User: The target is a lasso peptide biosynthesis PqqD family chaperone from Clostridium.

Target sequence: MVSKLISLDSIVSQKEDVDVTELNKEKIMMDLDKGKYFMLNETGSAIWDTINEPKSVSEIIESIIKEYDIDRETCESTVLEYLEKLRHEEIVFIN

Starting minibinder: NKLSDEELRREIAESDRRGGSLKRVDIDPEDYEKDVRRVRRLMESRLRELGLESPEDLRDMEEALEKVKKLFRKFQEIYRRRLAQ

A model of the two together, with the target as the first chain:
Amino acid sequence: MVSKLISLDSIVSQKEDVDVTELNKEKIMMDLDKGKYFMLNETGSAIWDTINEPKSVSEIIESIIKEYDIDRETCESTVLEYLEKLRHEEIVFIN
Amino acid sequence: NKLSDEELRREIAESDRRGGSLKRVDIDPEDYEKDVRRVRRLMESRLRELGLESPEDLRDMEEALEKVKKLFRKFQEIYRRRLAQ
Repeated sequence: MVSKLISLDSIVSQKEDVDVTELNKEKIMMDLDKGKYFMLNETGSAIWDTINEPKSVSEIIESIIKEYDIDRETCESTVLEYLEKLRHEEIVFIN
Repeated sequence: NKLSDEELRREIAESDRRGGSLKRVDIDPEDYEKDVRRVRRLMESRLRELGLESPEDLRDMEEALEKVKKLFRKFQEIYRRRLAQ
């Protein structure tokens, strides 16, 4: 039961049929299969939006850097940490 | 490097504000009005933190909350159908 570490080459995909409600660049995410909800702030919302189709972590980072004034090292650590949390909640999958 | 329970809760709250943490909540199918009230409080807190308290911002919040309420009702229907099987 040991989870695979997420790396820059990992491919990330969204769980299908997650219901999303937006409010001011943030999101309320609802997984009705599991009966759970949670909120994504602006950063998490941006990461989620970049995975509208399966992408590598490096592609996600490149997309975020294009839109935000953030250094690569900070972006990388933030994206990896956020993706681990999303995987833990089983709303993204890592291949 | 272990943190006390209070320090851990504080770290999680700060991470949520900066976008580093997810806070999950289970929907209560027997009383989703409680979840509606919780989401409203979260939305109000976020708008206040961002300084977005205009009448338009509040209207947008109410519209989003109505969508959330419909989703909670949808979950209740799914839950009840699963119990009937």

All structures and binding outcomes here are predicted, not measured.

How is binding affected by glutamate in place of the binder's Ile27?

Expert: Very negatively, the prediction says. Ile27 sits in a loop, makes a backbone hydrogen bond with the target's Gly35, and rests against Gly35, Lys36 and Tyr37. With glutamate, no reliable binding pose emerges, perhaps because a charge is costly in this close-packed spot. The starting design remains the current lead.

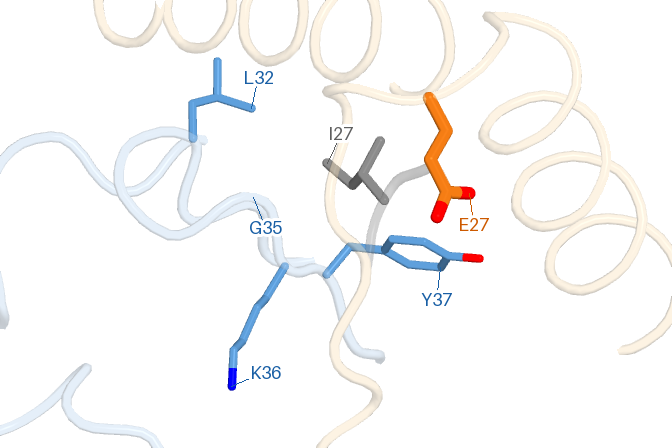
Glutamate in place of Ile27, overlaid on the earlier pose near target Gly35, Lys36 and Tyr37, with the old side chain gray, the new one orange and target residues blue. Throughout, dashed lines are the polar contacts of just the one model drawn; some don't hold up in repeat predictions, and the text doesn't count them.

User: With tyrosine in place of both Gly19 and Arg24, and asparagine in place of Ala64, does the binder become less sticky?

Expert: Yes, it is predicted to be far less sticky. On the binder's strand, Arg24 forms a salt bridge with target Glu89, whereas tyrosine lies against target Lys36 instead. Tyr19 reaches target Met39 and Asn64 meets target Leu23, but the pose shifts and the binder's third helix loses some of its earlier contacts. The missing salt bridge is a plausible cause, though no swap is isolated.

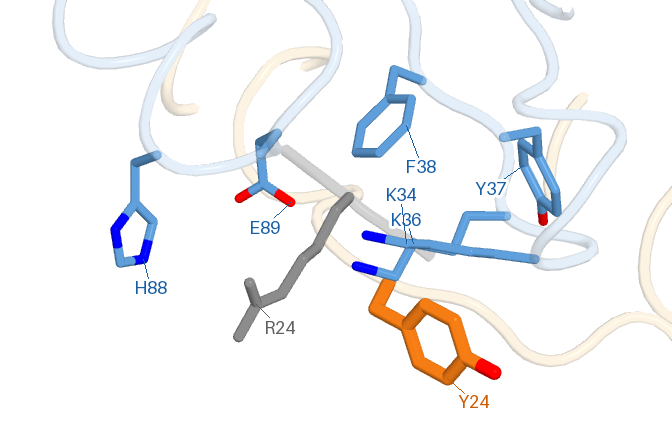
Tyrosine in place of Arg24, with target Lys36, Phe38 and Glu89.

User: Is binding better with phenylalanine in place of Asp16, methionine in place of Leu22 and glutamate in place of Asp26, or not?

Expert: Better, yes, as modelled, and this becomes the current lead. Asp16, in the first helix, offers only a backbone hydrogen bond to target Asn41. Phe16 settles among the target's Thr43, Ala46, Ile47, Ile64, Ile70 and Thr78, a largely nonpolar pocket suited to an aromatic ring. On the strand, Met22 keeps leucine's contacts with target Phe38, Tyr82 and Lys85, trading Leu86 for Leu40 and Glu89, while the binder's Glu26 reaches target Lys36. Filling the pocket looks important, but the swaps share the credit.

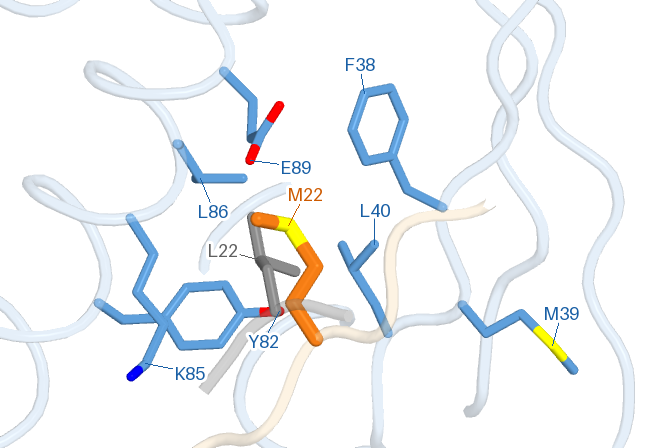
Methionine in place of Leu22, with target Phe38, Leu40, Tyr82 and Lys85.

User: Does the current lead lose or gain affinity with tyrosine in place of Ser21, histidine in place of Leu71 and tryptophan in place of Phe72?

Expert: It loses predicted affinity. Tyr21 preserves the loop's backbone bonds to target Asn41 and Tyr82, and His71 still meets target Asp19 and Met30. Trp72, however, only grazes target Met30 and Tyr37, which phenylalanine presses against. A poorer fit of the third helix on this nonpolar surface may be responsible.

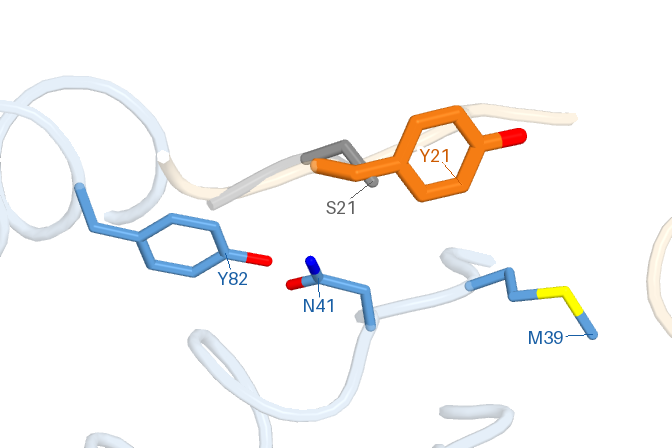
Tyrosine in place of Ser21, with target Met39, Asn41 and Tyr82.

User: Does glycine in place of Met43 give better affinity than the current lead has?

Expert: No, computed affinity is about equal, so the swap is not kept. The second helix gives up methionine's contact with target Leu23, while Gly43 makes a backbone hydrogen bond to target Asn24 and the binder's Arg38 engages target Tyr37 and Met39. These changes may cancel.

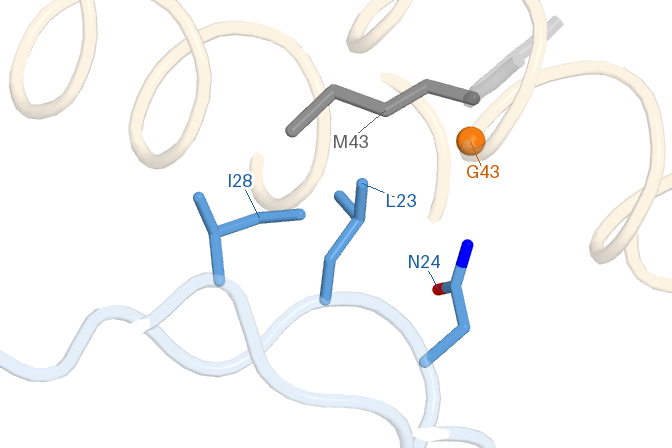
Glycine in place of Met43, with target Leu23, Asn24 and Ile28.

User: How is binding affected by tyrosine in place of Ile12, histidine in place of Arg46 and arginine in place of Asp60?

Expert: It isn't, really, in the prediction, and the lead stands. Tyr12 stays against target Glu42 and Tyr68 but leaves Lys25. His46 replaces arginine's salt bridges to target Glu26 and Glu42 with a hydrogen bond to that Glu26, suggesting the bridges are dispensable. Position 60 hardly reaches the target either way.

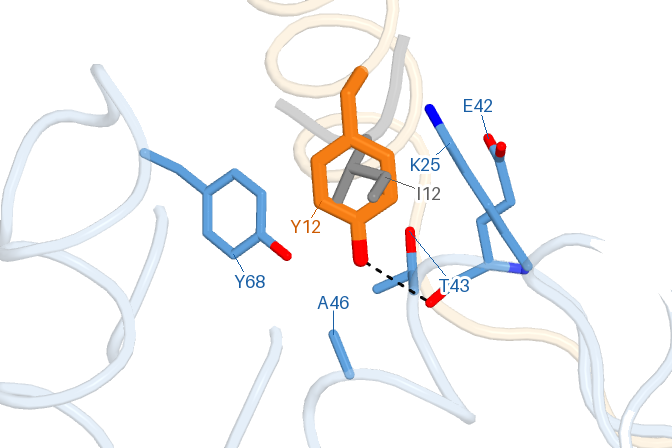
Tyrosine in place of Ile12, with target Lys25, Glu42 and Tyr68.

User: With phenylalanine in place of Ser21, leucine in place of Ile27 and lysine in place of Met61, is the binder less sticky?

Expert: Yes, it is expected to be far less sticky. There is no trustworthy pose from which to read new contacts. In the lead, Ser21 and Ile27 bond to the target's backbone at either end of the binder's strand, and Met61 covers target Leu23. Disturbing any of them could matter.

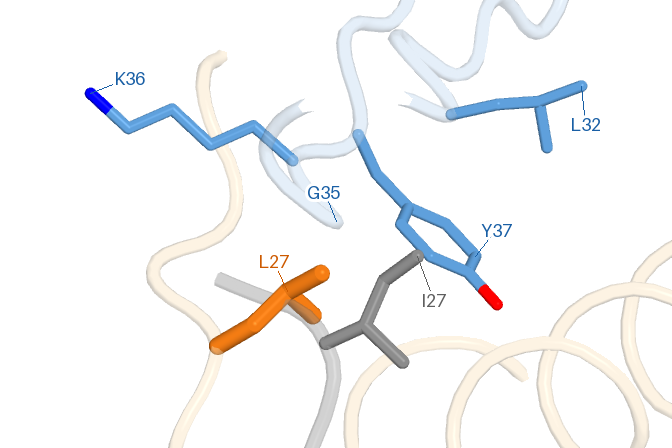
Leucine in place of Ile27, with target Gly35, Lys36 and Tyr37.

User: Is binding better with serine in place of Gly19, lysine in place of Arg46 and phenylalanine in place of Leu52?

Expert: No, it is predicted to be worse. Ser19 adds a hydrogen bond to target Glu81, Lys46 retains the salt bridges to target Glu26 and Glu42, and Phe52 touches target Asn24 as leucine does. The binder's Asp35 slips off target Tyr37, but the contacts don't clearly explain the decline.

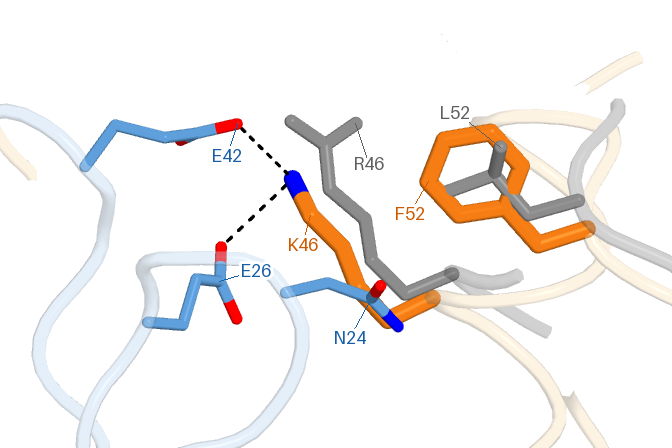
Lysine in place of Arg46 and phenylalanine in place of Leu52, with target Asn24, Glu26 and Glu42.

User: Is affinity lost or gained with glutamate in place of Ile27, leucine in place of Met43 and threonine in place of Met61?

Expert: A great deal of predicted affinity is lost. Both methionines lie against target Leu23 in the lead, and the variant cannot be placed with confidence. Glu27 alone has that effect in the first step, making it the likeliest cause.

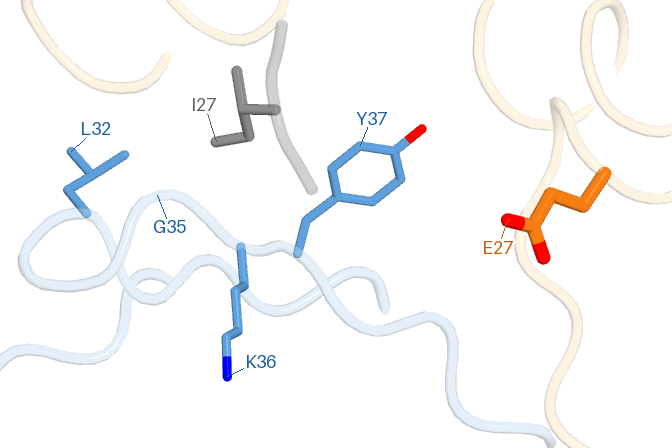
Glutamate in place of Ile27, overlaid on the earlier pose beside target Leu32, Gly35, Lys36 and Tyr37.

User: Do histidine in place of Phe16, lysine in place of Arg38 and phenylalanine in place of Arg46 give better affinity?

Expert: No, far poorer computed affinity, with no dependable pose. Histidine is more polar than the pocket around Phe16 would seem to favor, and Phe46 cannot form arginine's salt bridges with the target's glutamates. Arg38 only brushes target Tyr37 in the lead. The effects can't be separated.

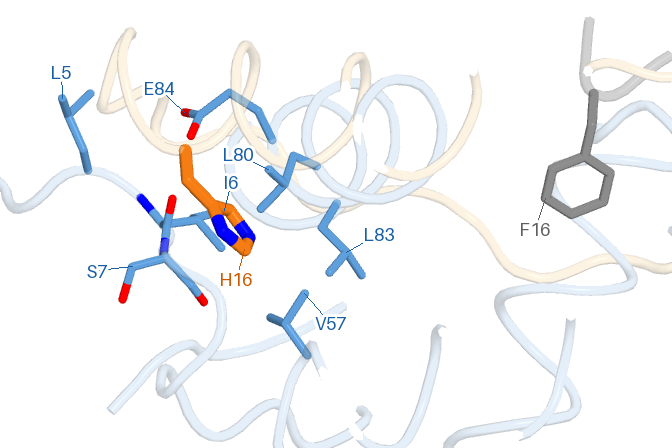
Histidine in place of Phe16, overlaid on the earlier pose, with target Leu5, Ile6, Val57, Leu80 and Leu83.

User: How is binding affected by tryptophan in place of Arg24, aspartate in place of Glu26 and valine in place of Ala64?

Expert: Very negatively, as modelled. Trp24 still lies against target Lys36, Phe38 and Glu89 but forms no salt bridge, and the shorter Asp26 falls away from target Lys36. Val64 meets target Thr21 and Leu23, while the binder's Val68 loses that threonine. As in the second step, both removing Arg24 and enlarging Ala64 are suspects.

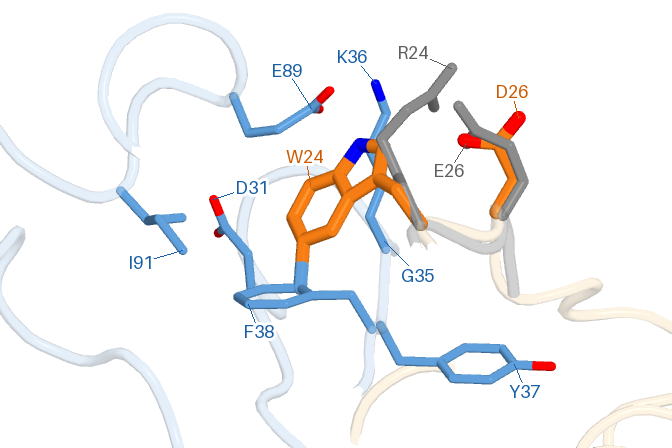
Tryptophan in place of Arg24 and aspartate in place of Glu26, with target Lys36, Phe38 and Glu89.

User: With serine in place of Val25, does the binder become less sticky?

Expert: No, it is predicted to become stickier, and this is now the current lead. Like valine, Ser25 pairs its backbone with target Tyr37 and rests against it. Elsewhere, the binder's Met43 gains target Ile28 and its Ala64 gains target Leu23, while some contacts lapse, including binder Asp35 with Tyr37. A smaller strand residue may let the helices settle differently, but the local contacts don't explain the gain.

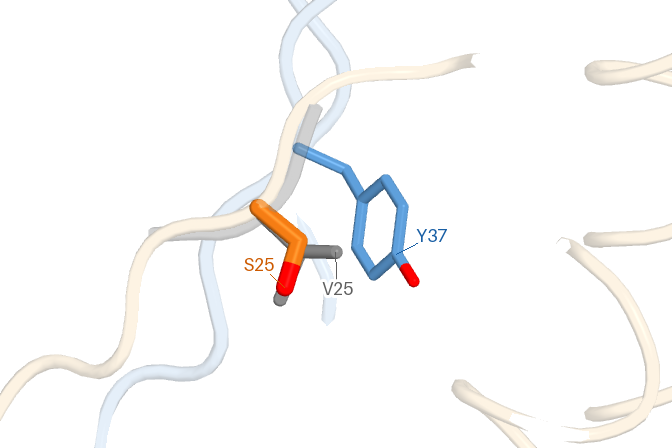
Serine in place of Val25, with target Tyr37.

User: Is binding better with methionine in place of Leu71, glutamine in place of Phe72 and leucine in place of Arg82, or not?

Expert: It is far worse in the prediction. Along the third helix, Met71 trades target Leu32 for Thr21, Gln72 keeps target Met30 but leaves Tyr37, and Leu82 loses the hydrogen bond to the backbone of target Asp33. A polar glutamine on a nonpolar patch may contribute.

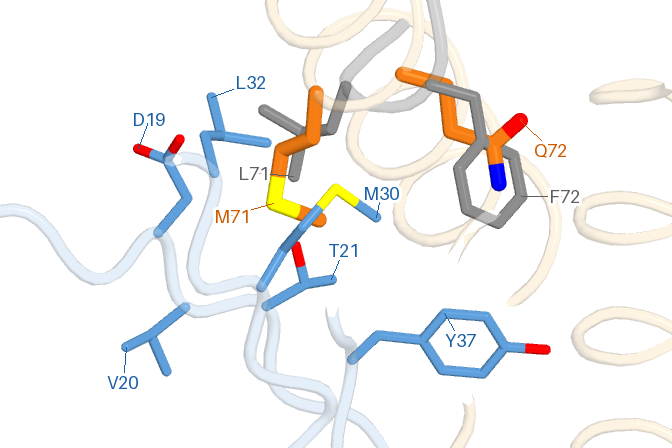
Methionine in place of Leu71 and glutamine in place of Phe72, with target Thr21, Met30, Leu32 and Tyr37.

User: Does leucine in place of Phe72 lose or gain affinity?

Expert: Neither, by the prediction, so phenylalanine stays. Leu72 also keeps target Met30 and leaves Tyr37, so losing that ring contact is unlikely to explain the previous step by itself. A moderately sized nonpolar side chain seems sufficient.

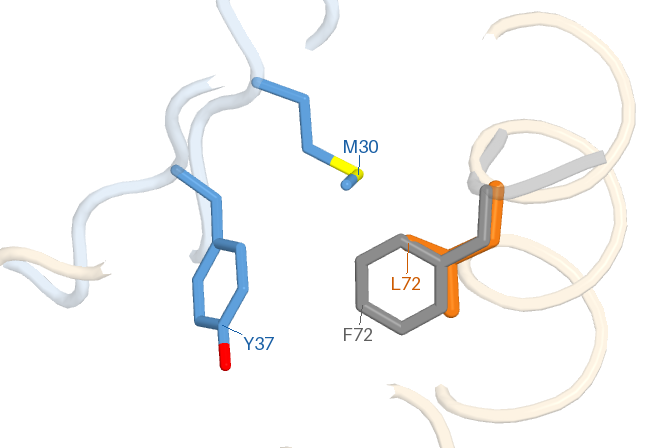
Leucine in place of Phe72, with target Met30 and Tyr37.

User: Do asparagine in place of Ile12, arginine in place of Leu50 and histidine in place of Arg82 give better affinity than the current lead has?

Expert: No, about equal affinity is expected, and none is kept. Arg50 reaches further than leucine, bonding to target Asn24 and forming a salt bridge with target Glu26. Meanwhile Asn12 loses target Glu42 and His82 loses target Asp33. Gains and losses may balance.

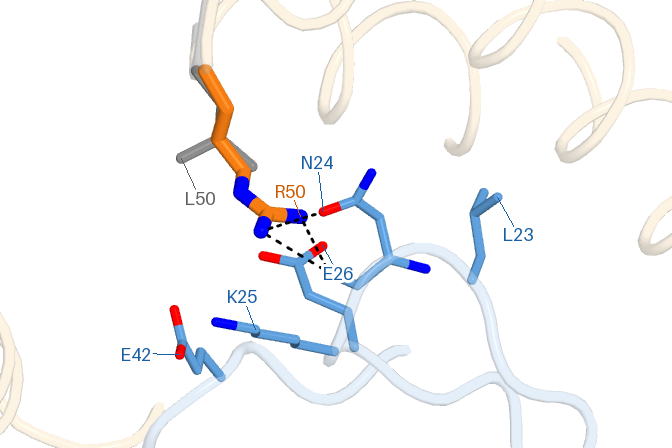
Arginine in place of Leu50, with target Asn24 and Glu26.

User: How is binding affected by glutamate in place of Leu42?

Expert: Predicted binding hardly moves, and the lead holds. Either side chain leans on target Met39 from the second helix. Glutamate's carbon stem may supply that contact while its charge stays in water.

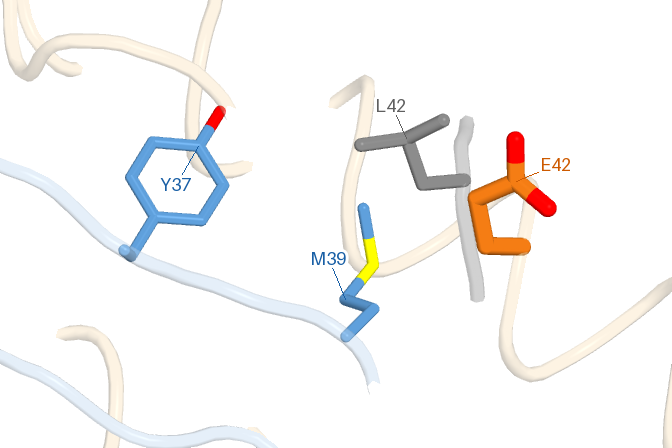
Glutamate in place of Leu42, with target Tyr37 and Met39.

User: With lysine in place of Arg9, phenylalanine in place of Met61 and tyrosine in place of Phe75, is the binder less sticky?

Expert: No, about equally sticky as modelled, so nothing carries forward. Lys9 preserves the contact with target Tyr68, and Tyr75 those with target Leu32 and Gly35. Phe61 and the binder's Met43 draw back from target Leu23, with no apparent net cost.

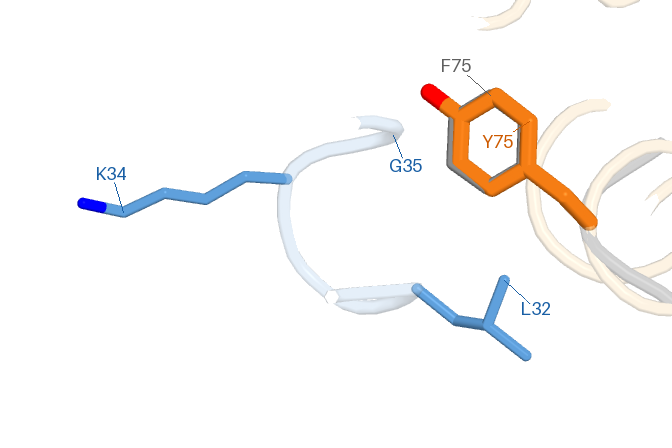
Tyrosine in place of Phe75, with target Leu32, Lys34 and Gly35.

User: Is binding better with arginine in place of Ser15, or not?

Expert: Not better; predicted binding is essentially unchanged, and serine stays. Ser15, in the first helix, hydrogen-bonds to target Thr43, which arginine scarcely touches. That bonding appears not to be essential.

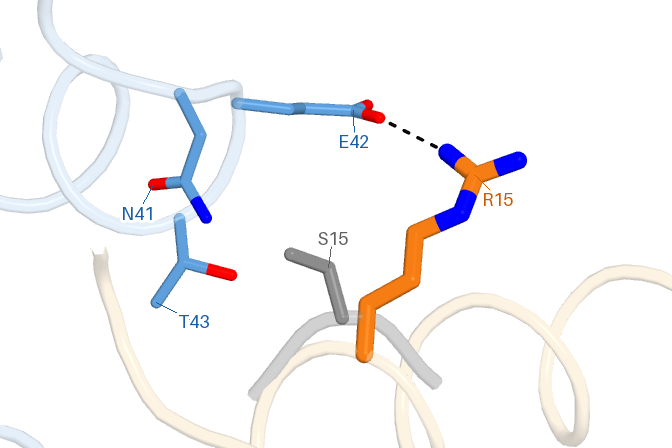
Arginine in place of Ser15, with target Asn41, Glu42 and Thr43.

User: Which design comes out best?

Expert: The one carrying Phe16, Met22, Ser25 and Glu26. It is predicted to bind far better than the start, with a confidently modelled interface.

Final sequence: NKLSDEELRREIAESFRRGGSMKRSEIDPEDYEKDVRRVRRLMESRLRELGLESPEDLRDMEEALEKVKKLFRKFQEIYRRRLAQ

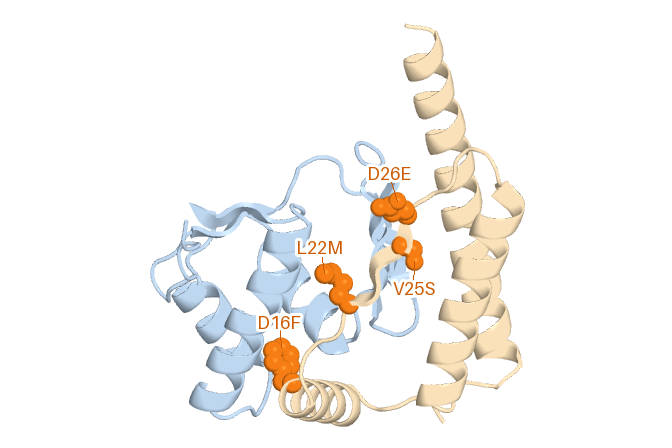
The whole final complex, with the target pale blue, the binder pale orange and side chains that differ from the start as orange spheres.

User: What does this target want from a binder?

Expert: The predictions favor a binder strand and flanking loops that pair with the target's backbone from Gly35 to Asn41. Along it they favor Met22 against target Phe38, Leu40 and Tyr82, a positive Arg24 facing target Glu89, a small serine at 25, Glu26 beside it, and a nonpolar Ile27. In the first helix, they favor Phe16 in the target's nonpolar pocket. Only the serine's benefit is isolated, since Phe16, Met22 and Glu26 arrive together.

The third helix appears to need nonpolar cover for target Met30 and Leu32: leucine at 71, phenylalanine or leucine at 72, and an aromatic ring at 75. Binder positions 15, 42 and 43 tolerate quite different side chains, and added polar contacts bring no dependable gain.

The clearest thing to avoid is glutamate at 27. With less certainty, because the swaps come in groups, the predictions also disfavor aromatics at 24, larger residues at 21 and 64, and polar residues at 16, 71 and 72.